# Fitting a minibinder to a lipocalin-like sheet

A β-sheet surface rich in phenylalanine, methionine and leucine poses a double chemical problem. A binder has to cover the nonpolar side chains without leaving nearby backbone groups and charges stripped of water and unpaired. Here that surface belonged to a lipocalin-like domain-containing protein from Flavobacteriales, and the binder was a 70-residue miniprotein.

Target sequence: MKYLTTLIVLLVLNTDSNFDYKKLIGTWSRKSIANTKDTGVFIFKSDSTASFEVRKANTDNLIAGMTGPYSILKSKGILKVTMLGKEKTFKIIKLSQDTLTFTNVTENKEAQTFVRSK

Starting binder: PLDLFKEAFLSDEEVKAIESVVKLALTGTKEEVFEKLKKLMEEFKDPGKTYLFRVRNGKGEINEYTVTNN

A model of the two together, with the target as the first chain:
């Protein structure tokens, strides 16, 4: 039933969250599913800027990166990042000292898990 | 090499645009890359926002571009 599926999605997006958002600050990495040779790196700074970099696997060799502002709606665990003039909305599912998991609400993509690298 | 942008947050169209910039950065001048980035950013109507893009060129140097959408 499409109404039940829509309701479940709305409930997930509106579910309250209580994370320690100071833990978001730092550098987070993951490997590509499609190409395990490349590493994706999210960087969140205390000045409210975020960067996403694609680096050659197992190196610090940058291929490309972008930087833009971010904000957090803390009560709902909603992270908004703007890069290339486009705002993207994520729902944080897990945030600990070493693990960051979120879903991409804007692009309706599967959850992604990053591990703290610094 | 840009599958991670698609996996993480970019649409197929945005990934295509970034791939064209990365390819141009390998063979083109700083001015050519900057103009291409400006053209891509003109499609956004969010004036006063400044965006940074970093990319490795054909000489292995990292160039940084600051683009303001006015």
């Amino acid at each position: 039933m499409k109404y039940l599926t829509t309701l479940i999605v709305l409930l997930v997006l509106n579910t309250d969250s209580n994370f320690d958002y100071k833990k978001l600050i730092g550098t987070w990495s993951r490997k590509s599913i499609a190409n395990t040779k490349d590493t994706g790196v999210f960087i969140f700074k205390s000045d409210s800027t975020a960067s996403f970099e694609v680096r050659k696997a197992n190196t610090d060799n940058l291929i490309a990166g972008m930087t833009g502002p971010y904000s957090i709606l803390k009560s709902k665990g909603i992270l908004k990042v703007t890069m290339l003039g486009k705002e993207k909305t994520f729902k944080i599912i897990k945030l600990s000292q070493d693990t960051l998991t979120f879903t991409n609400v804007t692009e309706n993509k599967e959850a992604q898990t990053f591990v703290r690298s610094k | 090499p840009l599958d991670l942008f698609k996996e993480a947050f970019l649409s197929d169209e945005e990934v295509k645009a970034i791939e064209s910039v990365v390819k141009l950065a390998l063979t083109g001048t700083k001015e050519e890359v900057f103009e291409k980035l400006k053209k891509l950013m003109e499609e956004f109507k969010d004036p006063g926002k400044t965006y940074l893009f970093r990319v490795r060129n054909g000489k292995g140097e990292i160039n940084e571009y600051t683009v303001t959408n006015n």

All structures and outcomes below were computed rather than measured, by predicting each complex and scoring its interface. Each step made one replacement in the incumbent, the best design so far, and only improvements were carried forward.

## Step 1: I62Y

I62Y was predicted to weaken binding and was dropped. In the binder's second strand, Ile62 had rested against the target's Leu62. Tyrosine kept that contact and hydrogen-bonded to the Leu62 backbone, but the binder's Arg56 lost its own bond there. The larger side chain may simply have displaced a useful interaction.

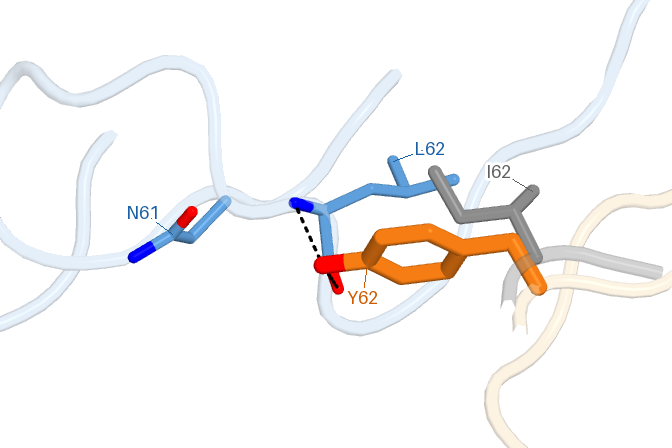
I62Y, with the old side chain in gray, the new one in orange, and target residues Asn61 and Leu62 in blue. Only one of the repeated predictions is pictured each time, with dashes for its possible hydrogen bonds; only those that persist from model to model count as bonds in the text.

## Step 2: Y51E

Y51E left the score essentially unchanged, so the starting design remained the incumbent. Tyr51, in the binder's first strand, had lain against target residues Pro69, Thr82, Met83 and Gly85. Glutamate exchanged the Pro69 contact for one with Leu84 and hydrogen-bonded to the backbone of Leu84 and Gly85. The cost of partly desolvating a charge may have offset those bonds.

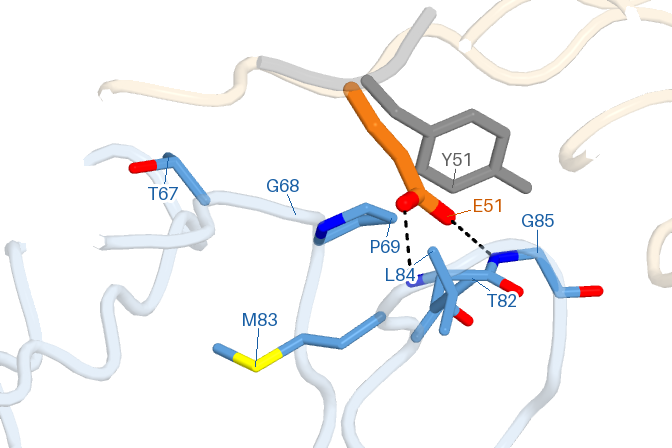
Y51E beside target Pro69 and Thr82 through Gly85.

## Step 3: Y51L

Y51L was predicted to stabilize the complex greatly and gave a new incumbent. Leucine left the tyrosine's partners and settled against the target's Met66 and Leu84, while binder residues Met41 and Lys49 gained contact with target Gly85. Since glutamate had also reached Leu84, the advantage probably lay in meeting this greasy patch with a compact, wholly nonpolar side chain.

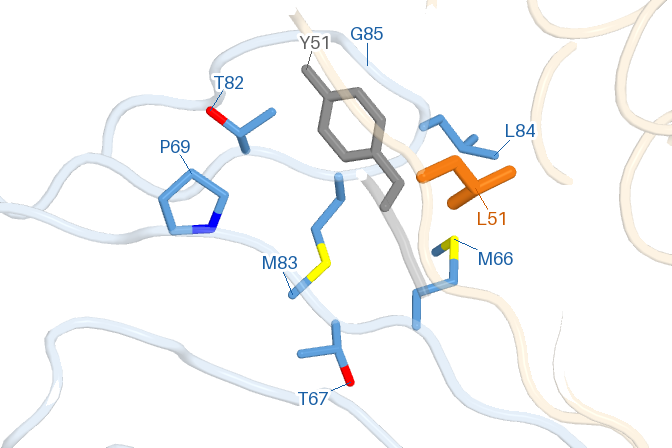
Y51L among target residues including Met66, Pro69, Leu84 and Gly85.

## Step 4: K6W

K6W was expected neither to help nor to hurt and was set aside. In the binder's first helix, Lys6 had made a backbone hydrogen bond to target Lys109. Tryptophan instead lay against the target's Phe52, Val54 and Met66, while binder residues Asp3 and Leu4 lost contacts. The helix seemed to have traded one set of interactions for another.

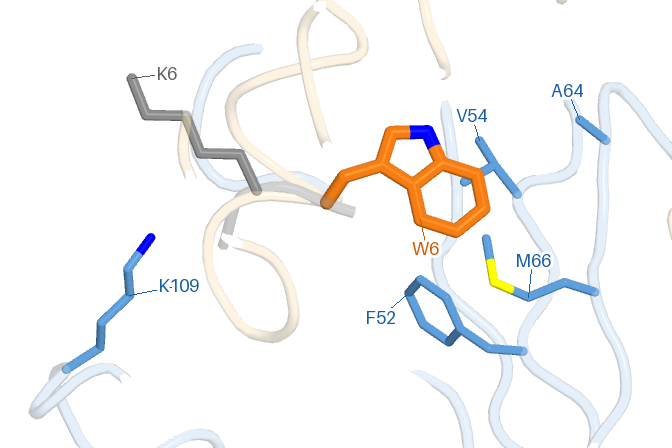
K6W with target Phe52, Val54, Ala64, Met66 and Lys109.

## Step 5: E7L

E7L scored about level with the incumbent, which stayed. Glu7, also in the first helix, had formed a salt bridge with target Arg30 and hydrogen bonds with Ser32 and the backbone of Ile33 and Ala34. Leucine only grazed the target, although binder Asp3 picked up a bond to Ser32. The polar network was apparently worth little overall, perhaps because water competes for such groups.

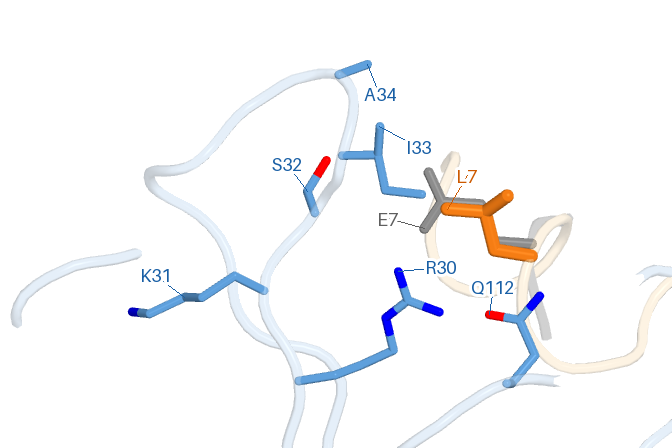
E7L near target Arg30 through Ala34 and Gln112.

## Step 6: R54P

R54P was far inferior by the score and was rejected. Arg54, in the binder's first strand, had formed a salt bridge with target Glu53, touched Leu62 and paired backbone to backbone with Gly65. The variant could not be placed reliably, so its contacts were unknown. Proline lacks an amide hydrogen and restricts the backbone, which made disrupted strand pairing a likely cause.

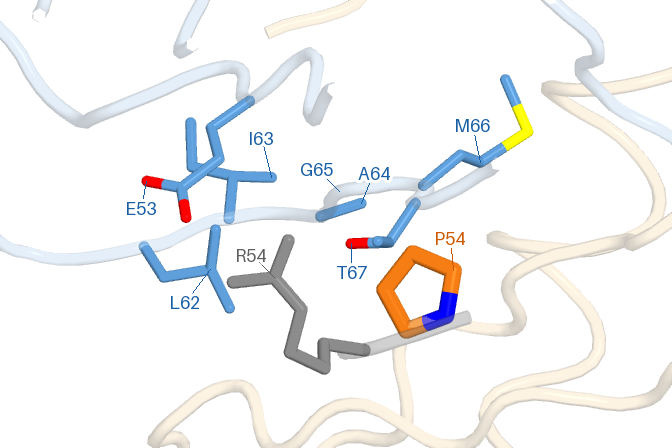
R54P, laid onto the earlier design's pose, beside target Glu53 and Leu62 through Thr67.

## Step 7: F9L

Predicted binding hardly moved with F9L, and it was not kept. From a binder loop, Phe9 had reached the target's Phe42, Phe52, Met66, Met83 and Phe90. Leucine retained Phe52, Met83 and Phe90, along with a backbone hydrogen bond to Asn104, suggesting that the aromatic ring was dispensable.

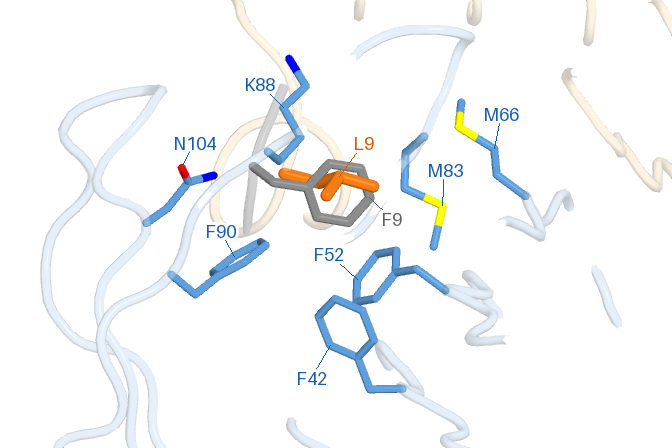
F9L among target residues including Phe42, Phe52, Met66, Met83 and Phe90.

## Step 8: F9G

F9G was predicted to strengthen binding and joined Y51L in the incumbent. Glycine gave up the ring's hydrophobic contacts and merely brushed target Lys88, Phe90 and Asn104. Meanwhile, binder Glu7 gained packing against target Arg30, Phe52 and Gln112, and binder Asp3 and Leu4 lost some contacts. This exchange did not clearly explain the gain. Glycine's small size or flexibility may have let the neighboring helix settle in a way that neither larger residue allowed.

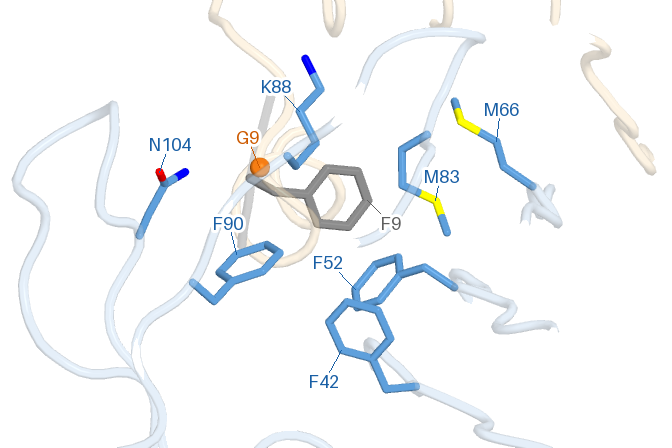
F9G with target residues including Phe52, Lys88, Phe90 and Asn104.

## Step 9: F53T

F53T was predicted to destabilize the complex, so phenylalanine stayed. In the binder's first strand, Phe53 had covered the target's Ala64 and Met66, whereas threonine made only glancing contact with Gly65. Threonine suits β-strands, but it was probably too short and polar to cover this patch.

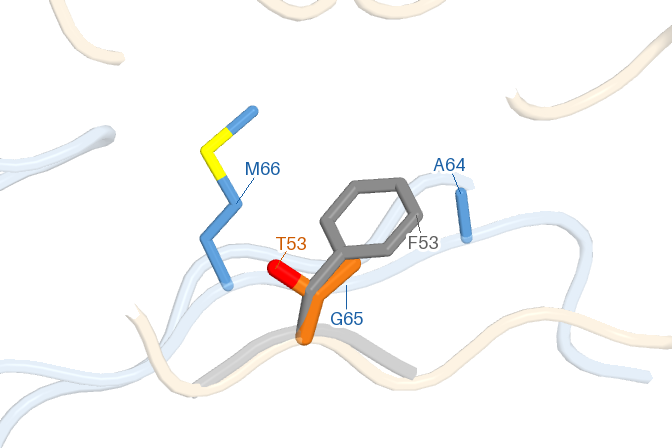
F53T opposite target Ala64, Gly65 and Met66.

## Step 10: D46E

The score was indifferent to D46E, and the incumbent stood. Asp46, in a binder loop, had scarcely reached target Gly85 and Lys86. The longer glutamate lay against Lys86, but that added contact brought no evident benefit.

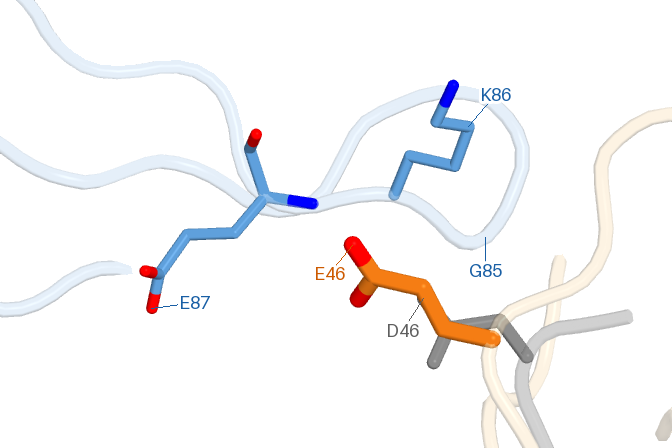
D46E beside target Gly85, Lys86 and Glu87.

## Step 11: L40V

L40V made no appreciable difference to predicted stability and was left out. Leu40, in the binder's third helix, had had no consistent target partner. Valine touched target Leu84, a small gain that its lower helix propensity may have cancelled.

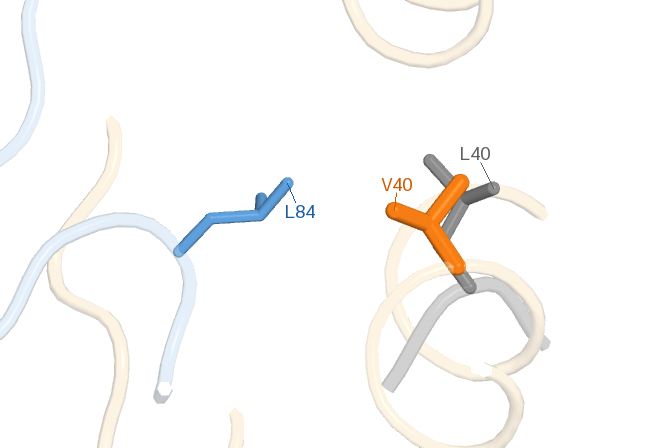
L40V near target Leu84.

## Step 12: V22Y

V22Y roughly tied with the incumbent and was not adopted. Val22, in the binder's second helix, had only skimmed target Ile63 and Ala64. Tyrosine made fuller contact with Ile63, but binder Ile18 lost target Leu84, so the changes may have balanced.

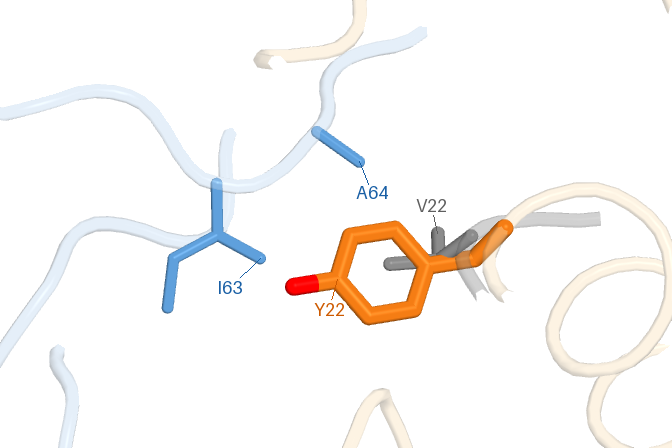
V22Y beside target Ile63 and Ala64.

## Step 13: L4V

L4V was neutral by the score, and leucine remained. In the binder's first helix, Leu4 had touched target Asp38, Thr39 and Val54. Valine kept Val54 and met Phe52 in place of the others, so a smaller hydrophobic group appeared adequate.

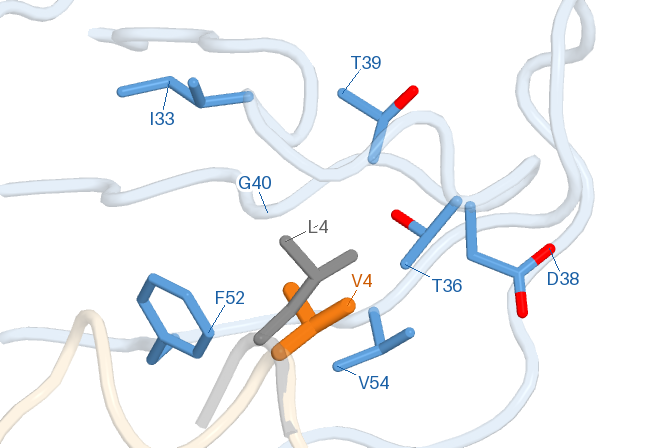
L4V with target residues including Asp38, Thr39, Phe52 and Val54.

## Step 14: R54K

With R54K, predicted binding held steady and the incumbent was unchanged. Lysine preserved the salt bridge to target Glu53, the contact with Leu62 and the backbone bond to Gly65. Read alongside proline, this suggested that arginine itself was unnecessary as long as those interactions survived.

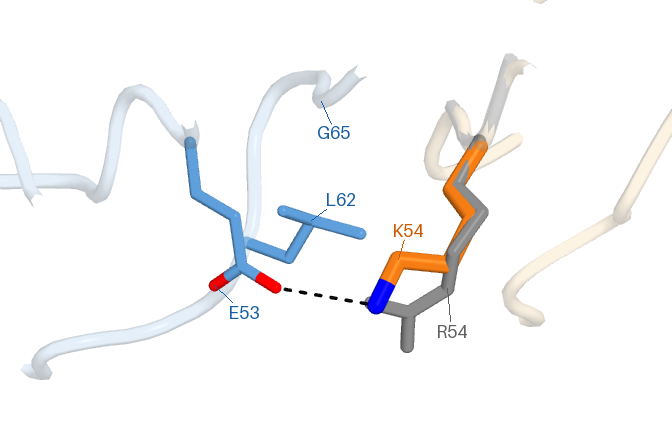
R54K with target Glu53, Leu62 and Gly65.

## Step 15: L4M

L4M was neither superior nor inferior by the score and was passed over. Methionine kept target Val54 and exchanged Asp38 and Thr39 for Ser32. Every side chain tried at this binder position reached Val54, which may explain the tolerance.

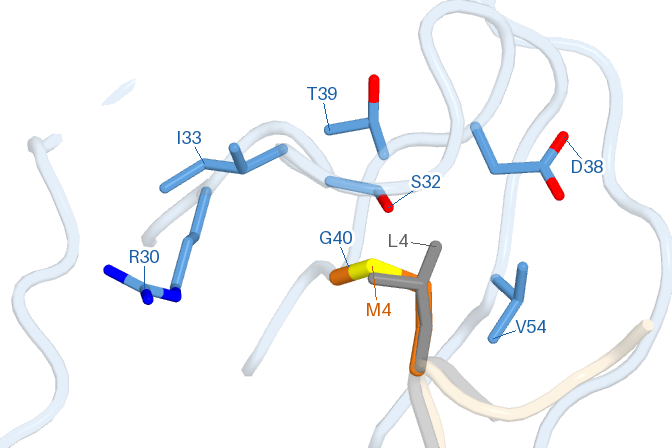
L4M with target residues including Ser32, Asp38, Thr39 and Val54.

## Step 16: F53Y

F53Y was expected to hurt binding severely and was discarded. Unlike phenylalanine on target Ala64 and Met66, tyrosine held no consistent target contact. Binder residues Glu7, Met41 and Phe44 also lost contacts. The added hydroxyl may have found neither room nor a hydrogen-bonding partner, shifting the binder as a whole.

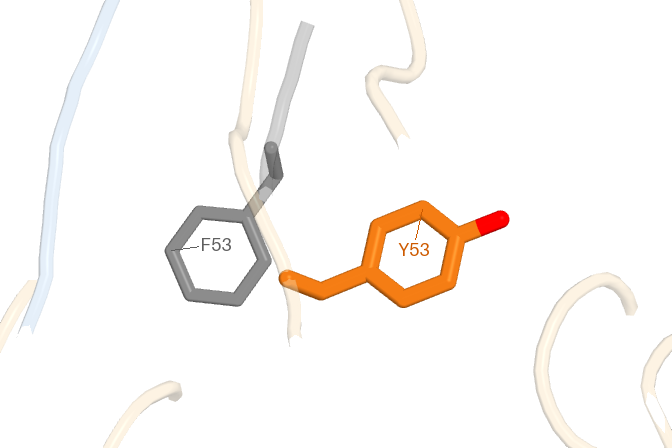
F53Y, with the old binder laid onto the new pose and no target residue close enough to draw.

## Step 17: K45A

K45A was superior by the score and was kept. Lys45, in the loop after the binder's third helix, had made no lasting target contact. Alanine sat against target Gly85, and neighboring binder Asp46 gained a backbone-to-backbone hydrogen bond with Gly85 and a salt bridge with Lys86. Removing a long, positive side chain near the target's lysine plausibly let the loop approach more closely.

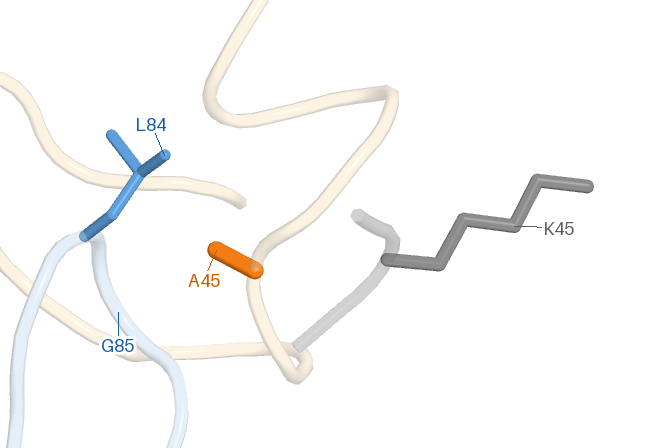
K45A, with the old binder laid onto the new pose, beside target Leu84 and Gly85.

## The resulting design

The best design overall carried Y51L, F9G and K45A. It was far superior to the start by the score, and its interface was predicted with confidence.

Final binder: PLDLFKEAGLSDEEVKAIESVVKLALTGTKEEVFEKLKKLMEEFADPGKTLLFRVRNGKGEINEYTVTNN

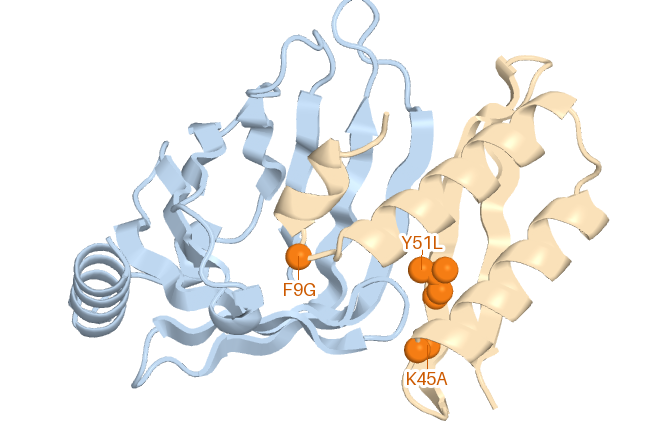
The final complex, with the target pale blue, the binder pale orange, and side chains that differ from the start as orange spheres.

## What this target wants

The predictions favored a binder strand paired with the target's sheet, with the backbones of Leu52, Arg54 and Arg56 bonded to target Thr67, Gly65 and Ile63. Along that strand, they favored leucine at 51 against target Leu84, phenylalanine at 53 over Ala64 and Met66, and arginine or lysine at 54 beside Glu53.

Around the strand, binder Phe5 and Ala8 covered target Phe52, while Ile18, Met41 and Phe44 gathered on target Leu84, although none of these was varied. Binder position 4 accepted leucine, valine or methionine. In the loops, the predictions preferred small residues: glycine at 9 and alanine at 45.

They disfavored proline at binder position 54, threonine and especially tyrosine at 53, and tyrosine at 62. Extra aromatic bulk at 6 or 22 made new contacts without improving predicted binding.